# Editing an antibody Fv against a Chroococcales helix-turn-helix protein

The target is a helix-turn-helix domain-containing protein from Chroococcales, possibly a single domain of it: MPKSLTTSEPNILRPEDFDPPLKRKEPSLPGYWTLKEIATELNISFRRVGYDITGYPQKNIEPSLKAFKVGPIFLVSDENALEYIKRYRERKKS

The starting Fv is: VH: EVQLQQSGPELVKPGASVKMSCKASGYTFTSKFMHWVKQKPGQGLEWIGYIFPKTGDTKYNEKFKGKATLTSDKSSSTAYMELSSLTSEDSAVYYCARGIPMDYWGQGTLVTVSA VL: DIVMTQSPATLSVTPGDRVSLSCRASQSVDKSLHWYRQKSHESPRLLIKYASELMSGIPSRFSGSGSGSDFTLSINSVEPEDVGVYYCQNDATQVITFGSGTKLEIK

Predicted starting complex, target first:
């Protein structure tokens, strides 16, 4: 289907903007993404996603993904998660 | 808004040490790496190392181990580099630069080593 | 260490020319390749990150391409303010390295 000519604001990512399509059907918490959900979309370990939250100097990884820590888990807002997935996919293409 | 203000020029004698500063403002100092880069007159850029202020972790170019020491002060949002046992080969402009990639740069500190 | 080889060393052009600057890495850096311009007596300025992502405030005549080990910065119509030295830089490994630079000048 061609892209809709909606009245959405520029630069706001939506799940339908992704090619290939996102795998997640239902969020574990509406409005947020878990590290596991993000890791599944990118086919990487959740530990690798975690490094983008906290940083890992030994591997030259600077923090780049904002997250909220709730008990033992991190939650990433829809906006930040979609931007991170898009950015990650783009930077790993050859 | 993001600014990196470096300390002024240094004229020093061989064998001495110099410590220069890079004061950051306009962002969360502890969230970004701080790099140091050397540029001799008319020459290219040479990476010295970085510090991650959140943890104090450093990484050095092997060429500068024992020459450069990187530290930071979270309370003043200031990064420091000390150069020891100065020789004429250390005469250069030294930049601090934020992040990976380096999206903001200080104005440079000129170090001149002269007998 | 990853060696970054830039060519040509100097590029003399006329305003309006389309130019391409080459950067080659001694091993794959995927898209961890960034471009800077340094004007005379100024600090370097980040122009393009991750091979092709144009920084805010950089004119659209600048573009970057490539992945792996072979990268190009292009200016589709050079203007006089584009003079300076262009450096590529990788951060794919623990050691960050810069290329030797390409000096862009106006005839």
């Amino acid at each position: 289907m061609p892209k809709s000519l909606t009245t959405s604001e520029p630069n706001i990512l939506r799940p339908e903007d992704f090619d290939p399509p996102l795998k997640r059907k239902e969020p574990s918490l509406p409005g947020y993404w878990t590290l596991k959900e993000i890791a599944t979309e990118l086919n990487i370990s959740f530990r690798r996603v975690g490094y983008d939250i906290t940083g890992y100097p030994q591997k030259n990884i600077e923090p780049s993904l904002k997250a909220f820590k709730v008990g033992p888990i991190f939650l990433v807002s829809d906006e930040n998660a979609l931007e991170y997935i898009k950015r990650y996919r783009e930077r790993k293409k050859s | 808004e993001v600014q990196l203000q470096q300390s002024g020029p240094e004229l020093v004698k061989p064998g001495a040490s110099v410590k220069m500063s890079c004061k950051a403002s306009g962002y969360t100092f502890t969230s970004k790496f701080m790099h140091w880069v050397k540029q001799k007159p008319g020459q290219g850029l040479e990476w010295i190392g970085y510090i991650f202020p959140k943890t104090g972790d450093t990484k050095y170019n092997e060429k500068f181990k024992g020459k450069a020491t990187l530290t930071s002060d979270k309370s003043s949002s200031t990064a420091y580099m000390e150069l020891s046992s100065l020789t004429s080969e250390d005469s250069a402009v030294y930049y601090c630069a934020r992040g990976i990639p380096m999206d903001y740069w200080g104005q440079g500190t000129l170090v001149t080593v002269s007998a | 260490d990853i060696v970054m080889t830039q060519s040509p060393a100097t590029l003399s052009v006329t305003p309006g020319d389309r130019v391409s600057l080459s950067c080659r890495a001694s091993q794959s850096v995927d898209k961890s390749l960034h471009w800077y311009r340094q004007k005379s007596h100024e600090s370097p300025r980040l122009l393009i990150k991750y091979a092709s992502e144009l920084m805010s405030g950089i004119p659209s005549r600048f573009s970057g391409s490539g992945s792996g080990s072979d990268f190009t910065l292009s200016i589709n119509s050079v203007e006089p303010e584009d003079v300076g030295v262009y450096y590529c830089q990788n951060d794919a490994t623990q050691v960050i390295t810069f290329g030797s630079g390409t000096k862009l000048e106006i005839k």

Numbering is sequential along each chain and follows no antibody scheme. Binder residues carry VH or VL, and all others belong to the target. Every structure and outcome here is computed, and none is measured at the bench.

The site has two parts. In a target loop, P57 lies against VH F33, VH Y50, VH F52 and VH D57, while N60 and E62 hydrogen-bond to the antibody's backbone. On a target helix, R91 rests against VL K31 and VL Y50 and forms a salt bridge with VL E53. Each trial edits the best design so far, the incumbent.

## Trial 1: VH F52R and VL Q94E

VH F52 lies against P57 and P63, while VL Q94 only grazes Q58 and N60. Predicted binding is far weaker, and the starting design stays. The variant cannot be placed reliably, so its contacts are unknown. A charged, flexible arginine is plausibly a poor substitute for a flat ring against two prolines.

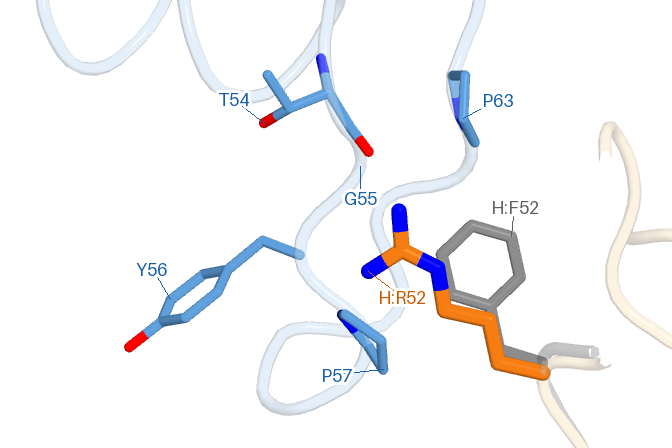
VH F52R laid onto the incumbent's pose near P57 and P63, with the old side chain gray, the new one orange and target residues blue. In every panel, a dashed line is a polar contact in that particular model; the text goes by what most predictions agree on, which may be fewer bonds.

## Trial 2: VL K31Y/E53T

Both old residues meet R91, VL K31 by packing and VL E53 by a salt bridge. The pair is predicted to impair binding severely and yields no trustworthy pose. Either the lost charge pairing or the added bulk of tyrosine could be responsible.

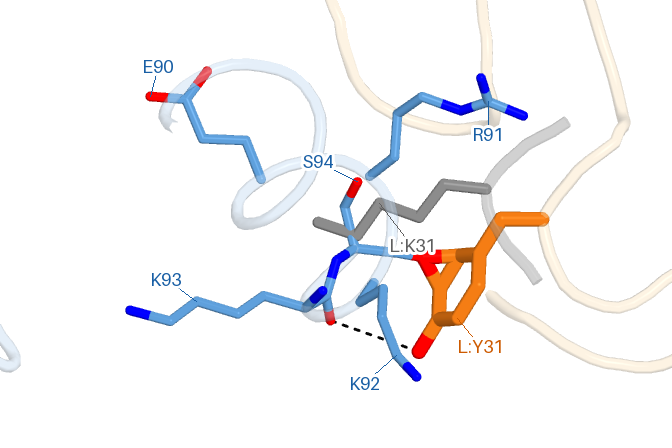
VL K31Y beside the target stretch from E90 to S94.

## Trial 3: VH K32R/G99A and VL D30N

VH K32 rests on E62, which VH G99 just brushes, and VL D30 skims K92. Modest as these edits are chemically, the variant underperforms in silico and is dropped. With its placement uncertain, no contacts explain why.

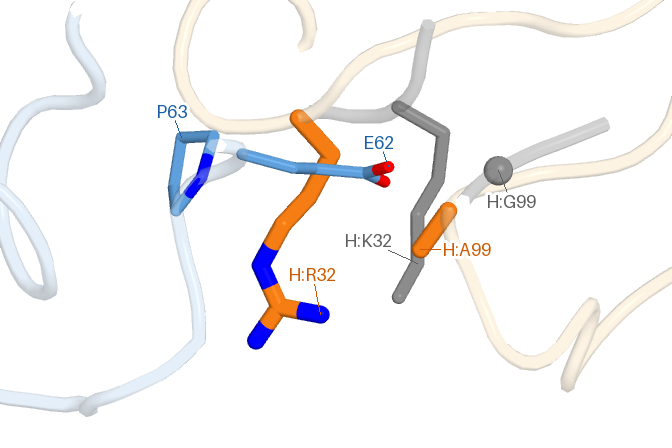
VH K32R/G99A near target E62 and P63.

## Trial 4: VH F52H and VL Y50V

One ring changes in each part of the site: VH F52 covers P57 and P63, and VL Y50 supports R91. Predicted binding is much weaker, with no dependable pose. Histidine is more polar than phenylalanine and valine offers arginine no flat face, so both patches may suffer.

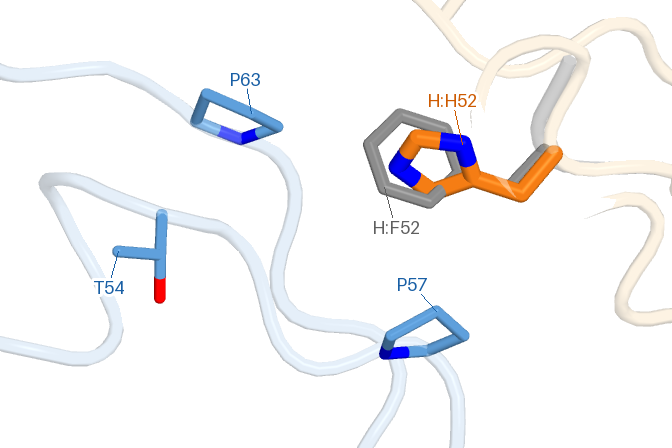
VH F52H overlaid on the incumbent's pose, with target T54, P57 and P63.

## Trial 5: VH F33V/G99R and VL Y50R

VH F33 touches P57, N60, I61 and E62. VH G99 sits at the edge of E62, and VL Y50 lies against R91. This combination underperforms badly in silico and has no convincing pose. Valine probably covers less of the loop, and the new VL arginine may repel R91, but the effects cannot be separated.

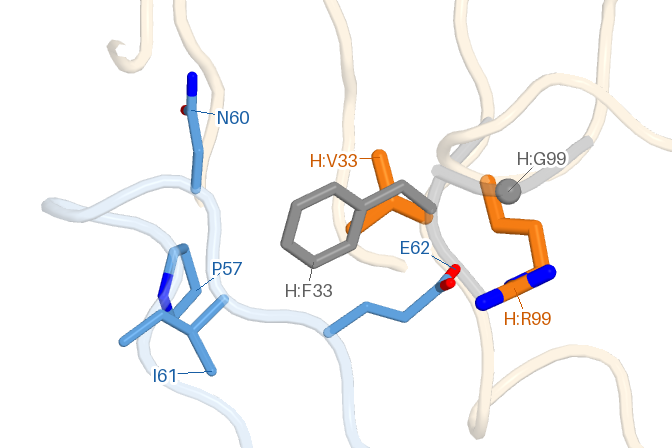
VH F33V/G99R laid onto the incumbent's pose near target P57, N60, I61 and E62.

## Trial 6: VL S52K/E53D

VL S52 has no persistent target contact, whereas VL E53 pairs with R91 close to the like-charged E90. Predicted binding is essentially unchanged, so the starting design remains the incumbent.

Neither new side chain engages the target steadily. VL K31 also leaves R91, VH F33 leaves I61, and VH Y50 loses its hydrogen bond to N60. In exchange, VH K32 forms a salt bridge with E62 and the VL D91 backbone bonds to N60. These shifts may roughly cancel, and the R91 salt bridge seems dispensable in this setting.

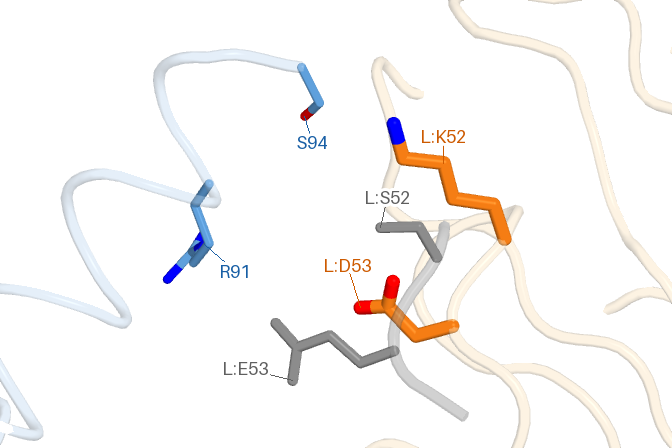
VL S52K/E53D with target R91 and S94.

## Trial 7: VH G99K and VL K31E

VH G99 hardly reaches E62, and VL K31 leans on R91. Each new charge is opposite to that of its target neighbour. The edits are predicted to impair binding greatly, leaving no reliable contacts to inspect. One possibility is that CDR-H3 cannot accommodate a long side chain in place of glycine.

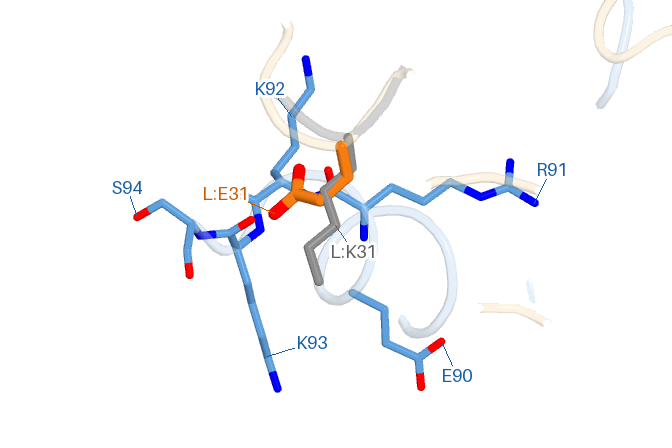
VL K31E superposed on the incumbent's pose, beside target E90 to S94.

## Trial 8: VH F33Y and VL D30E

VH F33, spanning P57 and N60 to E62, gains a hydroxyl. VL D30, marginally in touch with K92, grows by a methylene. Predicted binding is far weaker and the pose is unresolved. A hydroxyl may fit poorly in such close packing, though the VL edit could contribute.

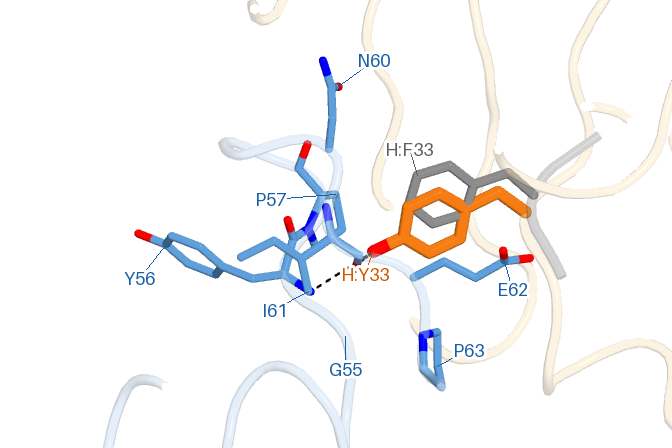
VH F33Y among target residues including P57, N60, I61 and E62.

## Trial 9: VH I100L and VL K49Y

VH I100 packs against N60 and bonds to E62 through its backbone. Framework residue VL K49 holds a positive charge near R91. The variant underperforms in silico and cannot be positioned with confidence. Any relief of repulsion is perhaps outweighed by the altered side-chain shapes.

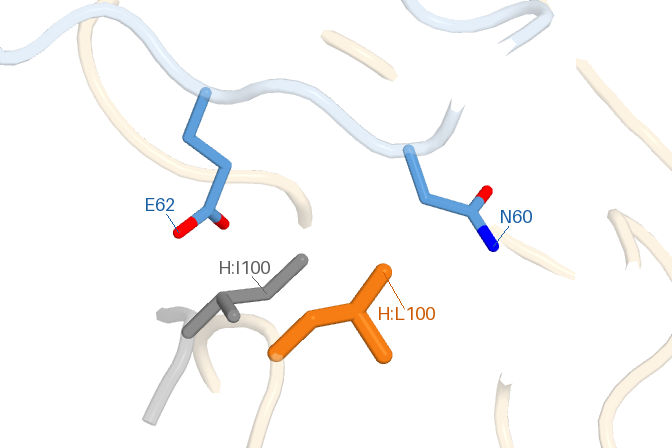
VH I100L next to target N60 and E62.

## Trial 10: VH Y50W and VL S52K

VH Y50 lies on P57 and hydrogen-bonds to its backbone and to N60, while VL S52 has no steady partner. Predicted binding is stronger, and this variant becomes the incumbent.

VH W50 keeps the proline packing without either hydrogen bond. VL K52 bonds to the backbone of K93 and S94, and VL K31 trades its packing against R91 for a bond to the K93 backbone. As in trial 6, VH K32 pairs with E62, the VL D91 backbone bonds to N60, and VH F33 leaves I61. The broader ring, the new hold on the target's C-terminus, or both may account for the gain.

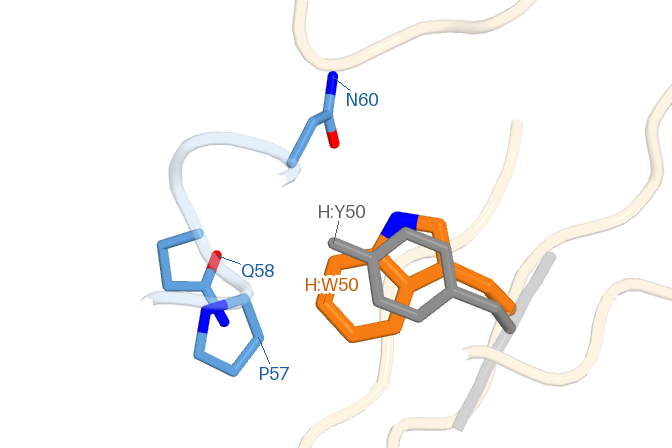
VH Y50W with target P57, Q58 and N60.

## Trial 11: VH F52M and VL E53D

VH F52 still covers P57 and P63, and VL E53 both packs and pairs with R91. Against the new incumbent, the variant underperforms heavily in silico, with no credible pose. Since VL E53D is tolerated in trial 6, suspicion falls on losing the VH ring, although the background now differs.

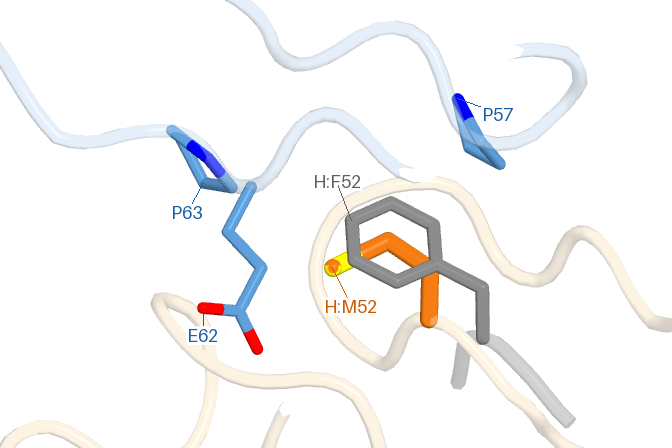
VH F52M near target P57, E62 and P63.

## Trial 12: VL K52E/E53R/D91G

VL K52 bonds to the backbone of K93 and S94, VL E53 pairs with R91, and the VL D91 backbone bonds to N60. The set is predicted to impair binding sharply and is discarded. No pose is secure, but arginine facing R91 could be repulsive, glutamate cannot donate lysine's hydrogen bonds, and glycine may loosen CDR-L3.

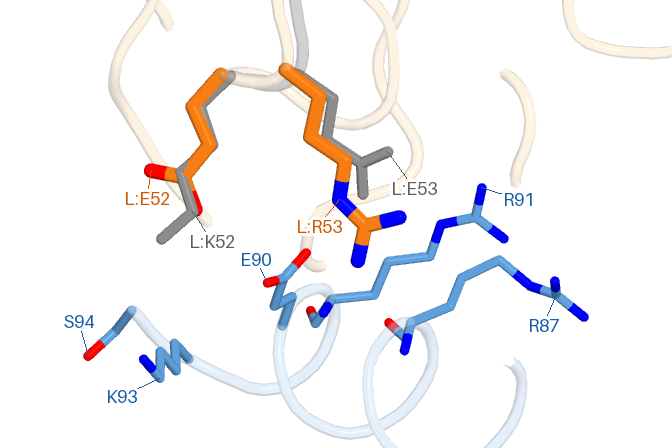
VL K52E/E53R laid onto the incumbent's pose near target E90, R91, K93 and S94.

## Trial 13: VH W50F/D57E

VH W50 rests on P57, while VH D57 now only brushes P57 and Q58. The pair outperforms the incumbent in silico, and both edits are carried forward.

VH F50 and VH E57 each pack against P57. VH K32 gains packing with E62, VH F33 recovers I61, and the VH T58 backbone bonds to Q58, though VH K54 loses its bond to the T54 backbone. The smaller ring and longer acid may together let the target loop seat more closely.

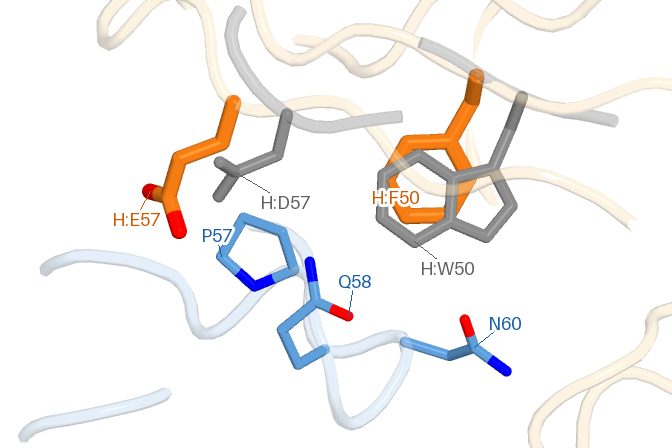
VH W50F/D57E around target P57, Q58 and N60.

## Trial 14: VL K31S/D91T/Q94N

VL K31 bonds to the backbone of R91 and K93 and touches S94. The VL D91 backbone bonds to N60, and VL Q94 grazes Q58 and N60. These edits are predicted to improve binding, and all three enter the incumbent.

VL S31 keeps the bond to the R91 backbone, VL T91 keeps the one to N60, and VL N94 stays peripheral. New packing appears elsewhere, between VH I100 and E62 and between VL I96 and N60. The benefit may therefore be an indirect improvement in fit, which cannot be assigned to one edit.

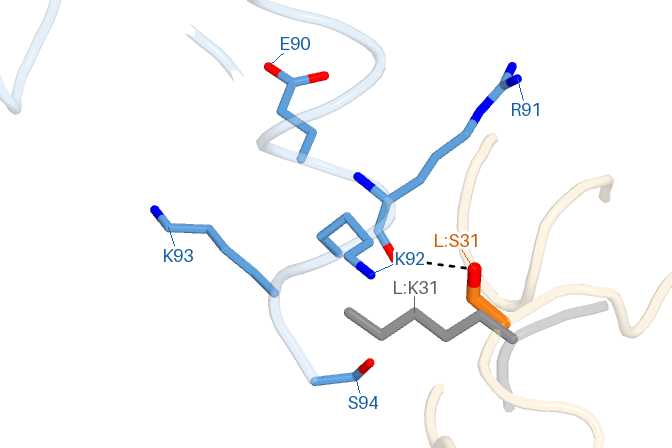
VL K31S alongside target E90 to S94.

## Trial 15: VH K32H/G99L and VL T93R

VH K32 lies against E62, VH G99 just reaches it, and the VL T93 backbone bonds to N60. Predicted binding is much weaker, with no reliable placement, and the incumbent stands. Every replacement of VH G99 so far belongs to a losing variant, which hints at a need for glycine's size or flexibility, though other edits always accompany it.

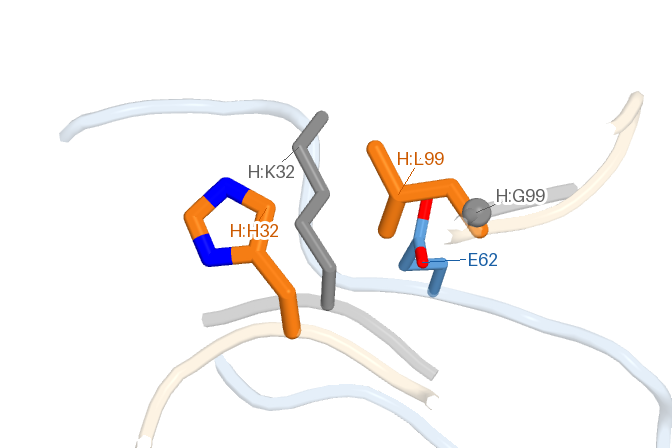
VH K32H/G99L overlaid on the incumbent's pose beside target E62.

## Trial 16: VH F33L/K59R

VH F33 spans P57, N60, I61 and E62. VH K59 packs against Q58 and hydrogen-bonds to its backbone and to N60. The variant underperforms by a wide margin in silico and is not kept.

VH L33 retains P57 and its backbone bond to E62 but no longer packs against N60, I61 or E62, and VL I96 also leaves N60. VH R59 keeps both hydrogen bonds and adds one to the P57 backbone, while losing the Q58 packing. The extra bond apparently cannot make up for so much lost packing.

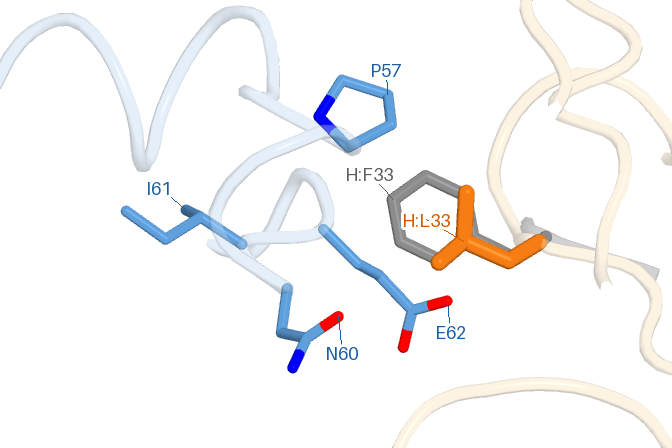
VH F33L with target P57, N60, I61 and E62.

## The final design and what the target wants

The best design comes from trial 14 and carries VH Y50F/D57E and VL K31S/S52K/D91T/Q94N. Its predicted binding is far stronger than that of the starting Fv, and its interface is modelled with confidence.

Its sequence is: VH: EVQLQQSGPELVKPGASVKMSCKASGYTFTSKFMHWVKQKPGQGLEWIGFIFPKTGETKYNEKFKGKATLTSDKSSSTAYMELSSLTSEDSAVYYCARGIPMDYWGQGTLVTVSA VL: DIVMTQSPATLSVTPGDRVSLSCRASQSVDSSLHWYRQKSHESPRLLIKYAKELMSGIPSRFSGSGSGSDFTLSINSVEPEDVGVYYCQNTATNVITFGSGTKLEIK

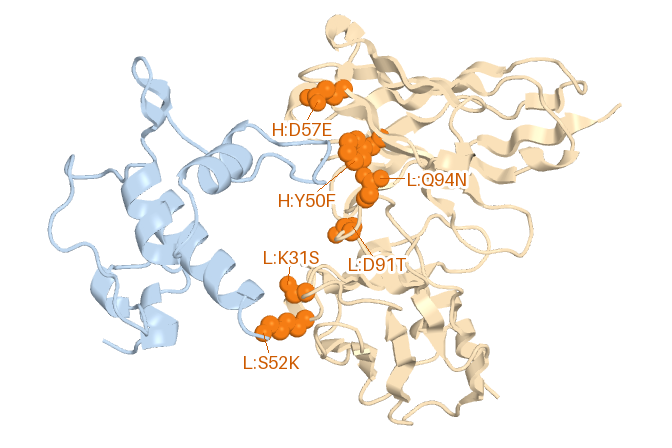
The final complex, with the target pale blue, the binder pale orange and side chains that differ from the start as orange spheres.

The predictions favor an aromatic cradle around target P57, with phenylalanine at VH 33, VH 50 and VH 52 and a glutamate at VH 57 alongside. VH 50 accepts several rings and needs no hydroxyl. Every variant that alters VH F33 or VH F52 fares far worse, though none changes either residue alone.

Along the rest of the loop, the models favor backbone hydrogen bonds supported by packing. E62 bonds to the backbone of VH F33 and VH I100, N60 to that of VL T91 and VL T93, and Q58 to that of VH T58. The long side chains of VH K32 and VH K59 and the branched ones of VH I100 and VL I96 pack around these target residues.

At R91, the favored arrangement is a ring at VL 50, a small polar residue at VL 31 and a glutamate at VL 53, although the salt bridge appears negotiable. VL S67 touches S94, and VL K52 is retained without a clear contact in the final model.

The predictions argue against replacing VH G99, placing arginine opposite R91, or giving up aromatic packing on the loop for an extra charge or hydrogen bond.